The target is a DUF1735 domain-containing protein from Pedobacter antarcticus.

Target sequence: MKKMYLSSFVIAIAFTLCSINSKAQQTATSGPVALTISIEDAISITLGGTPAVLFEYNSAASFNSSPNVPKVNHFTVVSNRAYTLGVNADAPFTPATGTSVVPLSTVQISVTAARPAVTGTTTVALDQTLAQLVATAPASTGTEFDINYNIPTSASQALITAAATDYTTNVLYTVTQL

Starting minibinder sequence: DKKIIMLLAQIQLNPDGTATVKITGAYYKDGSDDWYEELLEEKKLKNEAEAHEYIKEQAEKYSKQ

Every structure and binding outcome described here is a computational prediction, not a measurement.

## Variant 1: Ile11→Leu

Ile11→Leu, in the binder's first strand, is expected to reduce affinity sharply relative to the starting design, our initial template. Ile11 rests against the target's Thr174 and Thr176, while its backbone pairs with Val175 and Gln177. With leucine, no reliable binding arrangement emerges. Isoleucine's shape and preference for strands may both matter, and it stays.

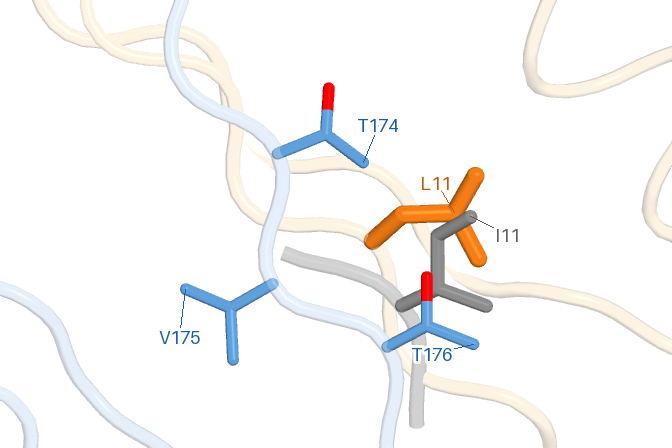
Ile11→Leu, with the old side chain in gray, the new one in orange, and target residues Thr174, Val175 and Thr176 in blue. In every panel, a dashed line is a polar contact in that particular model; the text counts only contacts that most of the models share.

## Variant 2: Ala9→Gln

In the same strand, Ala9→Gln gives a much poorer predicted binder and is dropped. Like alanine, glutamine touches the target's Thr174 and forms backbone hydrogen bonds with Tyr173 and Val175. It even adds a hydrogen bond to target Thr174 and contact with Leu172. These gains do not explain the result, though a long polar side chain may be costly to accommodate here.

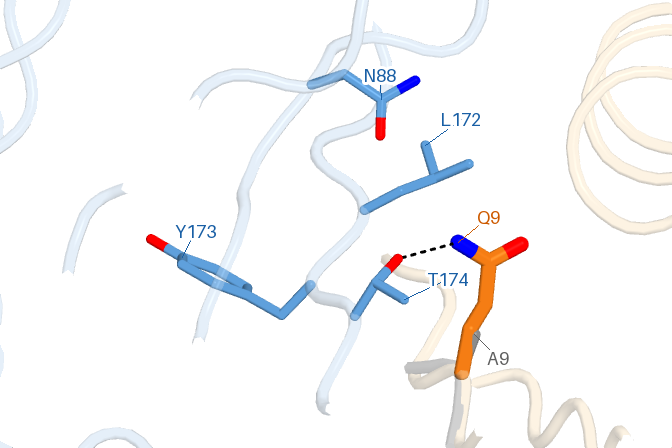
Ala9→Gln beside target residues Asn88, Leu172, Tyr173 and Thr174.

## Variant 3: Gln10→Ile

The first-strand mutation Gln10→Ile is expected to enhance affinity. Glutamine hydrogen-bonds to the backbone of the target's Ile43 and Ile45. Isoleucine gives up those bonds, keeps contact with Ile43 and Ser44, and adds packing against Ile45 and Val175. This largely hydrophobic patch appears to suit a nonpolar side chain. Among other shifts, binder Gln12 gains a hydrogen bond to target Gln177. This variant becomes the template.

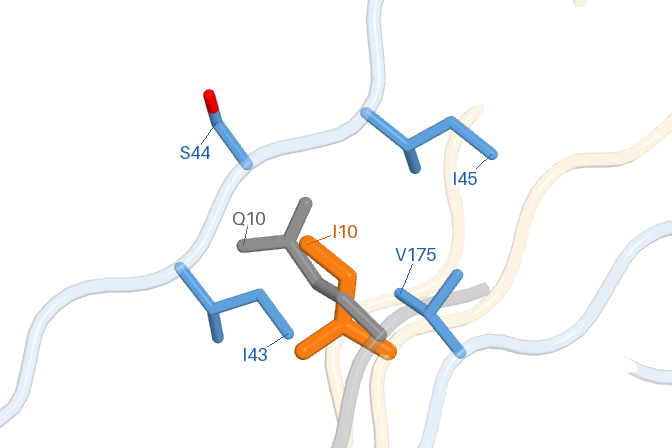
Gln10→Ile with target residues Ile43, Ser44, Ile45 and Val175.

## Variant 4: Ala59→Arg

Predicted affinity is far lower with Ala59→Arg, in the binder's helix. Alanine only grazes the target's Asp90 and Leu172, whereas arginine presses against both and hydrogen-bonds to the backbone of Gln128. A positive charge beside aspartate looks attractive, but the bulk may disturb how the helix sits. The template keeps alanine.

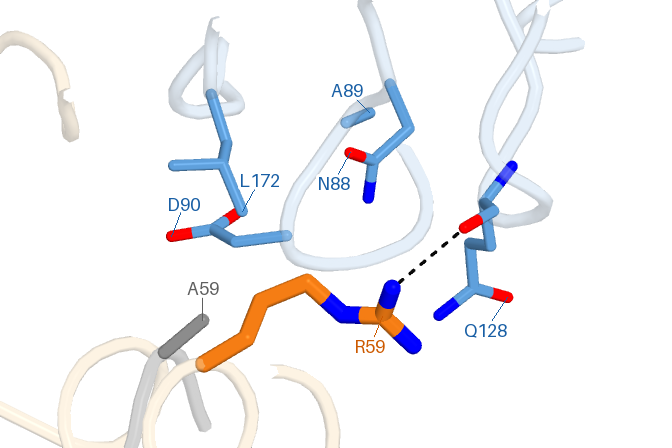
Ala59→Arg near target residues Asp90, Gln128 and Leu172.

## Variant 5: Leu13→His

Leu13→His, late in the first strand, leaves predicted affinity about the same. Histidine retains a backbone hydrogen bond to the target's Arg81 but loses leucine's contact with Thr176 and backbone pairing with Gln177. New contacts from the binder's helix to target Thr176 and Asp90 may compensate. The template is unchanged.

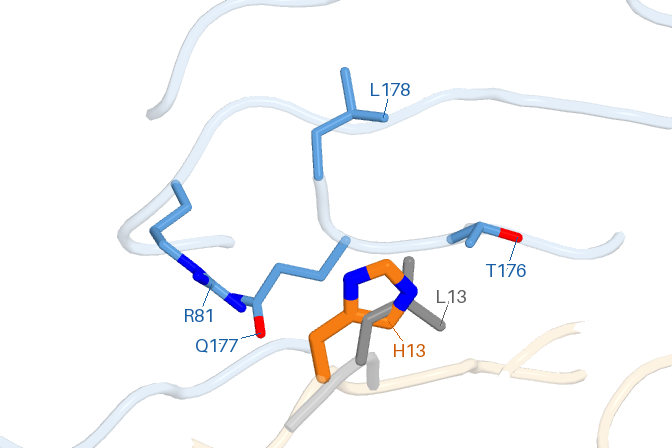
Leu13→His with target residues Arg81, Thr176, Gln177 and Leu178.

## Variant 6: Ile10→Leu

With Ile10→Leu, the design is expected to be a weaker binder. Both side chains touch the target's Ile43, Ser44, Ile45 and Val175. Elsewhere, however, binder Gln12 loses its hydrogen bond to target Gln177, and binder Trp35 and Glu37 lose contact with target Leu47 and Thr46, respectively. Isoleucine, which branches closer to the backbone, may position the strand better, and it is retained.

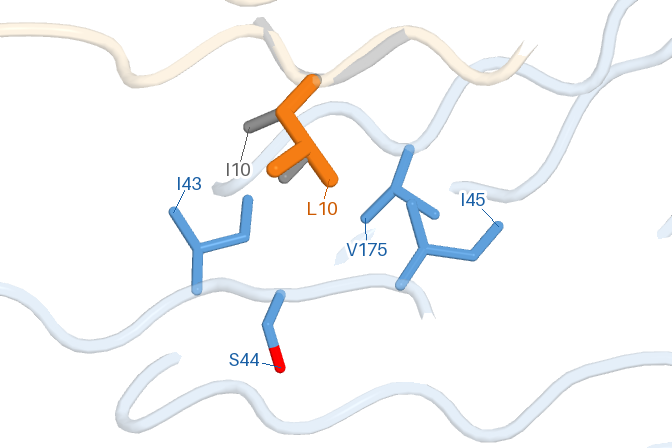
Ile10→Leu among target residues Ile43, Ser44, Ile45 and Val175.

## Variant 7: Met6→Leu

Met6→Leu, in the first strand, is inferior by the score and is set aside. Methionine contacts the target's Pro51, His74, Val171 and Tyr173, while leucine trades His74 for Leu47. Both side chains are hydrophobic, so the difference may lie in leucine's particular shape, though the contacts alone do not settle it.

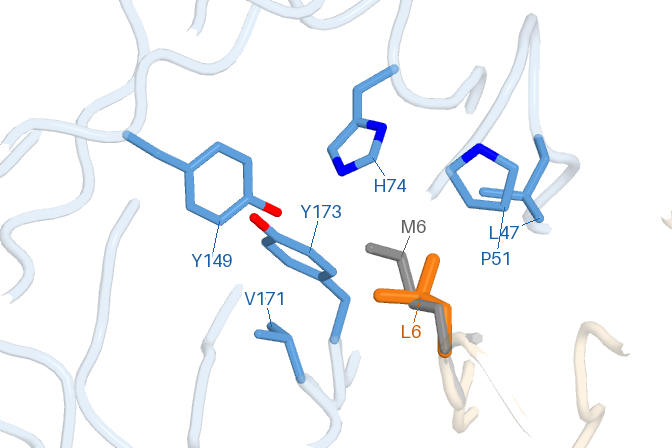
Met6→Leu with target residues Leu47, Pro51, His74, Val171 and Tyr173.

## Variant 8: Ile11→Thr

Ile11→Thr makes a far poorer predicted binder. The template's packing against target Thr174 and Thr176 gives way to a complex that cannot be modelled with confidence. Threonine branches like isoleucine but is smaller and polar. Together with the leucine result, this suggests that the position needs both early branching and hydrophobic bulk. Isoleucine remains.

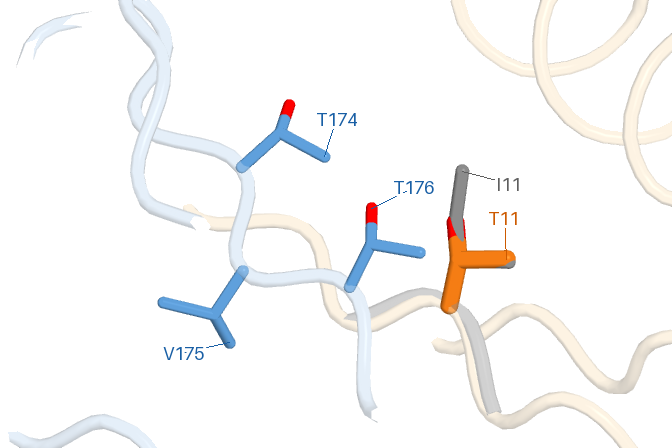
Ile11→Thr beside target residues Thr174, Val175 and Thr176.

## Variant 9: Ile4→Leu

Predicted affinity is higher with Ile4→Leu, early in the first strand. Isoleucine only brushes the target's Asn170, while leucine settles against this loop residue, and no other contacts change. Moving the branch farther from the backbone probably gives a closer fit. The mutation joins Gln10→Ile in the template.

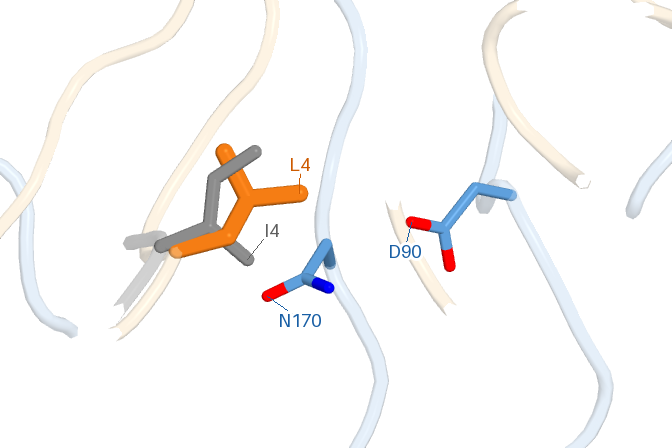
Ile4→Leu near target residues Asp90 and Asn170.

## Variant 10: Glu37→Arg

In the binder's third strand, Glu37→Arg is expected to reduce affinity greatly. Glutamate lies against the target's Leu47 and hydrogen-bonds to its backbone, whereas arginine merely skims Thr46 and Leu47. The carboxylate likely accepts a bond from a backbone NH, a role arginine's side chain cannot fill. Glutamate stays.

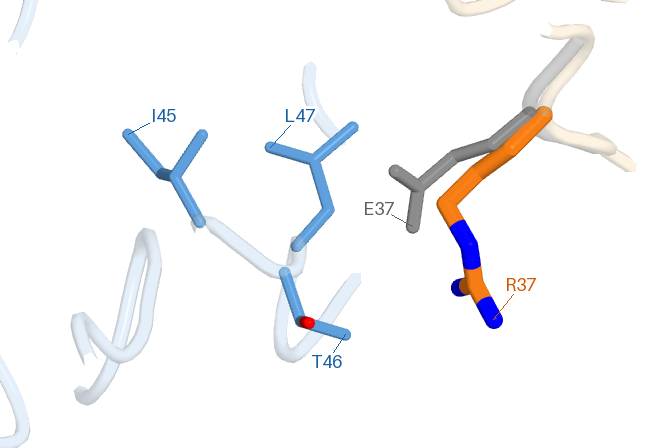
Glu37→Arg alongside target residues Ile45, Thr46 and Leu47.

## Variant 11: Ile55→Lys

The helix mutation Ile55→Lys is about level with the template by the score and is not adopted. Isoleucine hardly reaches the target's Leu172 and Thr174, while lysine contacts both and hydrogen-bonds to Thr174. Losses elsewhere may cancel the gain: binder Ile10 no longer meets target Val175, and binder Gln12 gives up its hydrogen bonds to target Asp41 and Gln177.

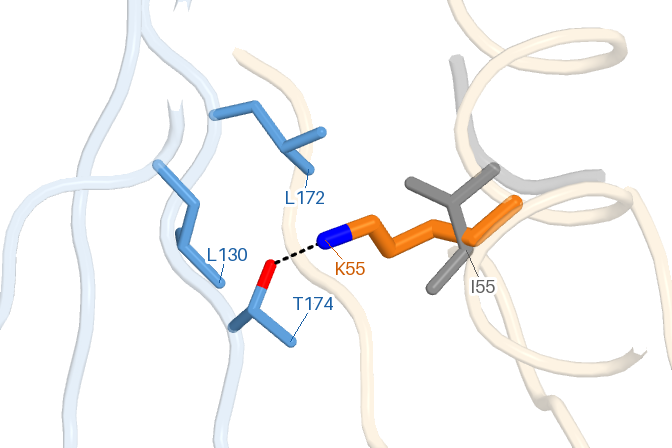
Ile55→Lys with target residues Leu130, Leu172 and Thr174.

## Variant 12: Ile5→Arg

The first-strand variant Ile5→Arg is expected to be a much weaker binder. Isoleucine nestles against Pro51 and Ala52 in a target loop, but arginine makes only glancing contact with Pro51, Asn170 and Val171. Farther along, binder Leu13 loses its backbone pairing with target Gln177. A charged side chain seems ill suited to this nonpolar spot, and the template stands.

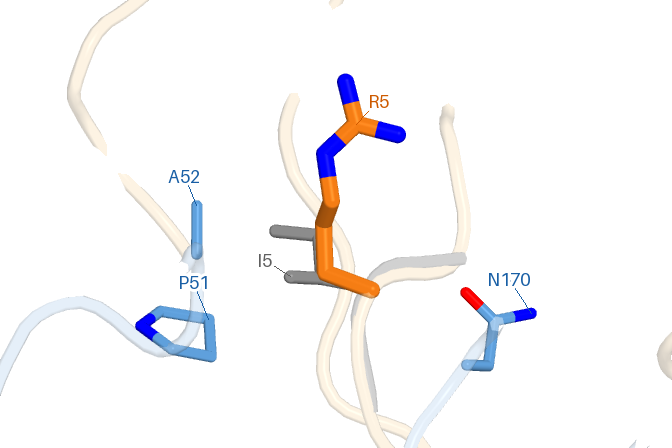
Ile5→Arg near target residues Pro51, Ala52 and Asn170.

## Variant 13: Met6→Tyr

With Met6→Tyr, predicted affinity is much lower. Methionine fits among the target's Pro51, His74, Val171 and Tyr173, but the tyrosine variant has no dependable placement from which to read contacts. A rigid ring with a polar tip may be too large for this space. The mutation is discarded.

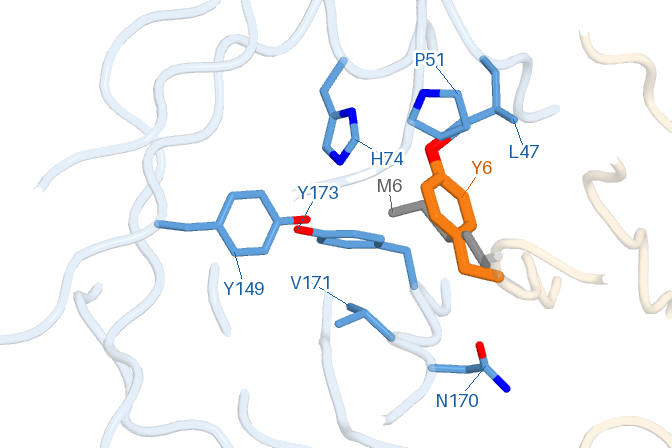
Met6→Tyr among target residues Leu47, Pro51, His74, Val171 and Tyr173.

## Variant 14: Asp1→Ser

Asp1→Ser is expected to have little effect on affinity. Neither residue makes lasting contact with the target from the binder's N-terminal loop, which probably explains why removing the charge matters so little. The template keeps aspartate.

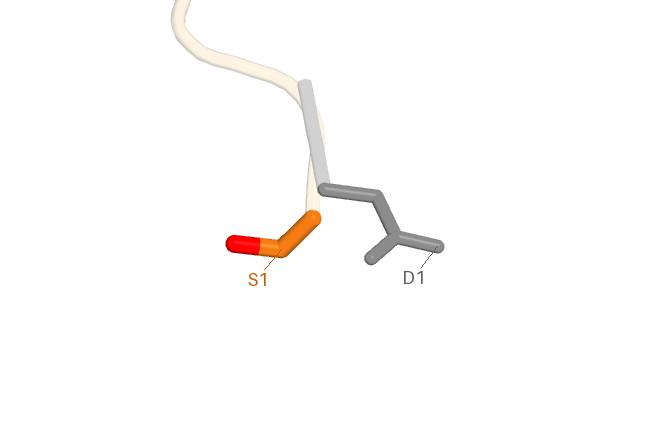
Asp1→Ser, with no target residue close enough to be drawn.

## Variant 15: Ala59→Val

Back in the helix, Ala59→Val yields a poorer predicted binder and is not kept. Alanine lightly touches the target's Asp90 and Leu172, while valine sits firmly against Asp90. Binder Gln12 also loses contact with target Ile43. As with arginine, extra bulk seems unwelcome, and valine is generally less comfortable in a helix than alanine.

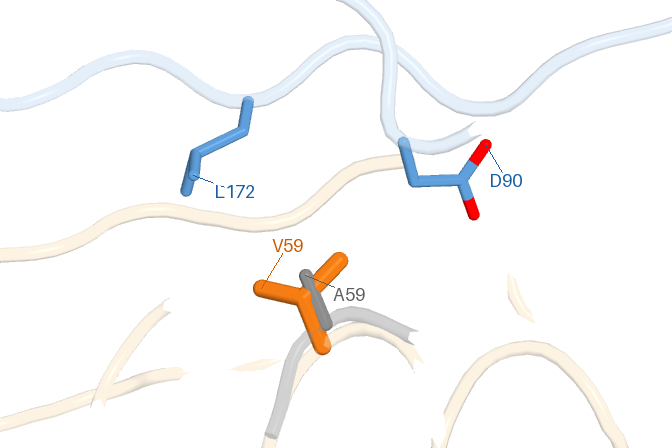
Ala59→Val beside target residues Asp90 and Leu172.

## Variant 16: Met6→Ile

Met6→Ile gives a comparable predicted binder, so methionine stays. Isoleucine keeps contact with the target's Pro51 and Tyr173, loses His74 and Val171, and gains Leu47. Since it gives up His74 without an evident penalty, that loss alone is unlikely to explain the leucine result. Finer differences in shape probably matter.

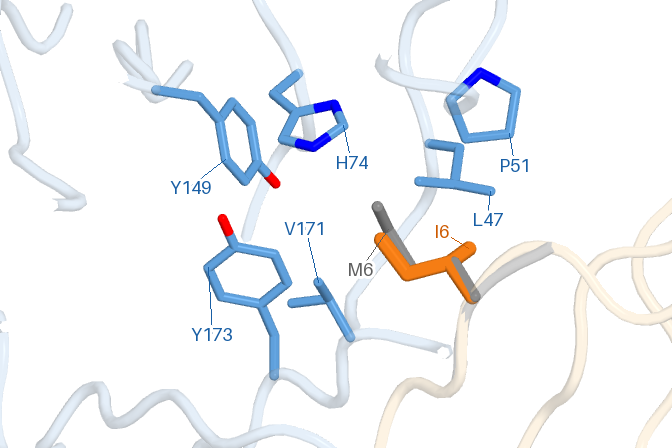
Met6→Ile with target residues Leu47, Pro51, His74, Val171 and Tyr173.

## The final design

The best design carries Ile4→Leu and Gln10→Ile. It is expected to be a far stronger binder than the starting design, and its interface is modelled with confidence.

Final sequence: DKKLIMLLAIIQLNPDGTATVKITGAYYKDGSDDWYEELLEEKKLKNEAEAHEYIKEQAEKYSKQ

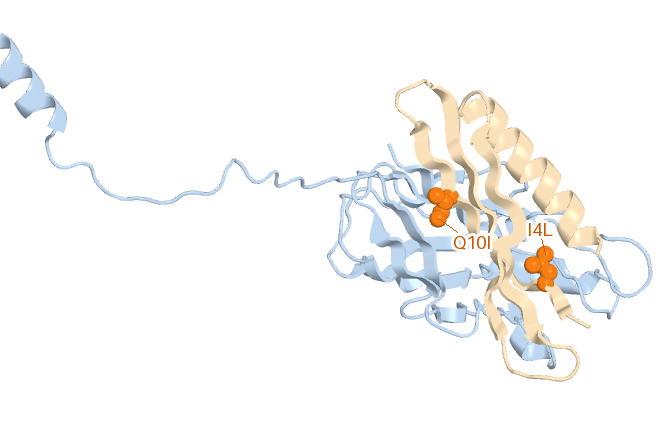
The final complex, with the target in pale blue, the binder in pale orange, and the changed side chains Leu4 and Ile10 as orange spheres.

## What this target wants

The predictions favor a binder strand that pairs with the target's strand from Val171 to Gln177, through the backbones of binder Leu7, Ala9, Ile11 and Leu13. They prefer closely fitted nonpolar side chains along it: leucine at 4 against target Asn170, isoleucine at 5 against Pro51 and Ala52, methionine or isoleucine at 6 near Tyr173, and a small alanine at 9. Isoleucine is favored both at 10, facing target Ile43, Ile45 and Val175, and at 11, facing Thr174 and Thr176.

Beyond that strand, the models favor a hydrogen-bond acceptor such as glutamate at binder position 37, for the backbone of target Leu47. Binder Leu8 and Trp35 also contact that residue, though neither is varied here.

The predictions argue against arginine at binder positions 5 and 37, leucine or tyrosine at 6, glutamine at 9, leucine at 10, leucine or threonine at 11, and added bulk at 59. Across these variants, they appear to reward the fit of a side chain more than extra contacts.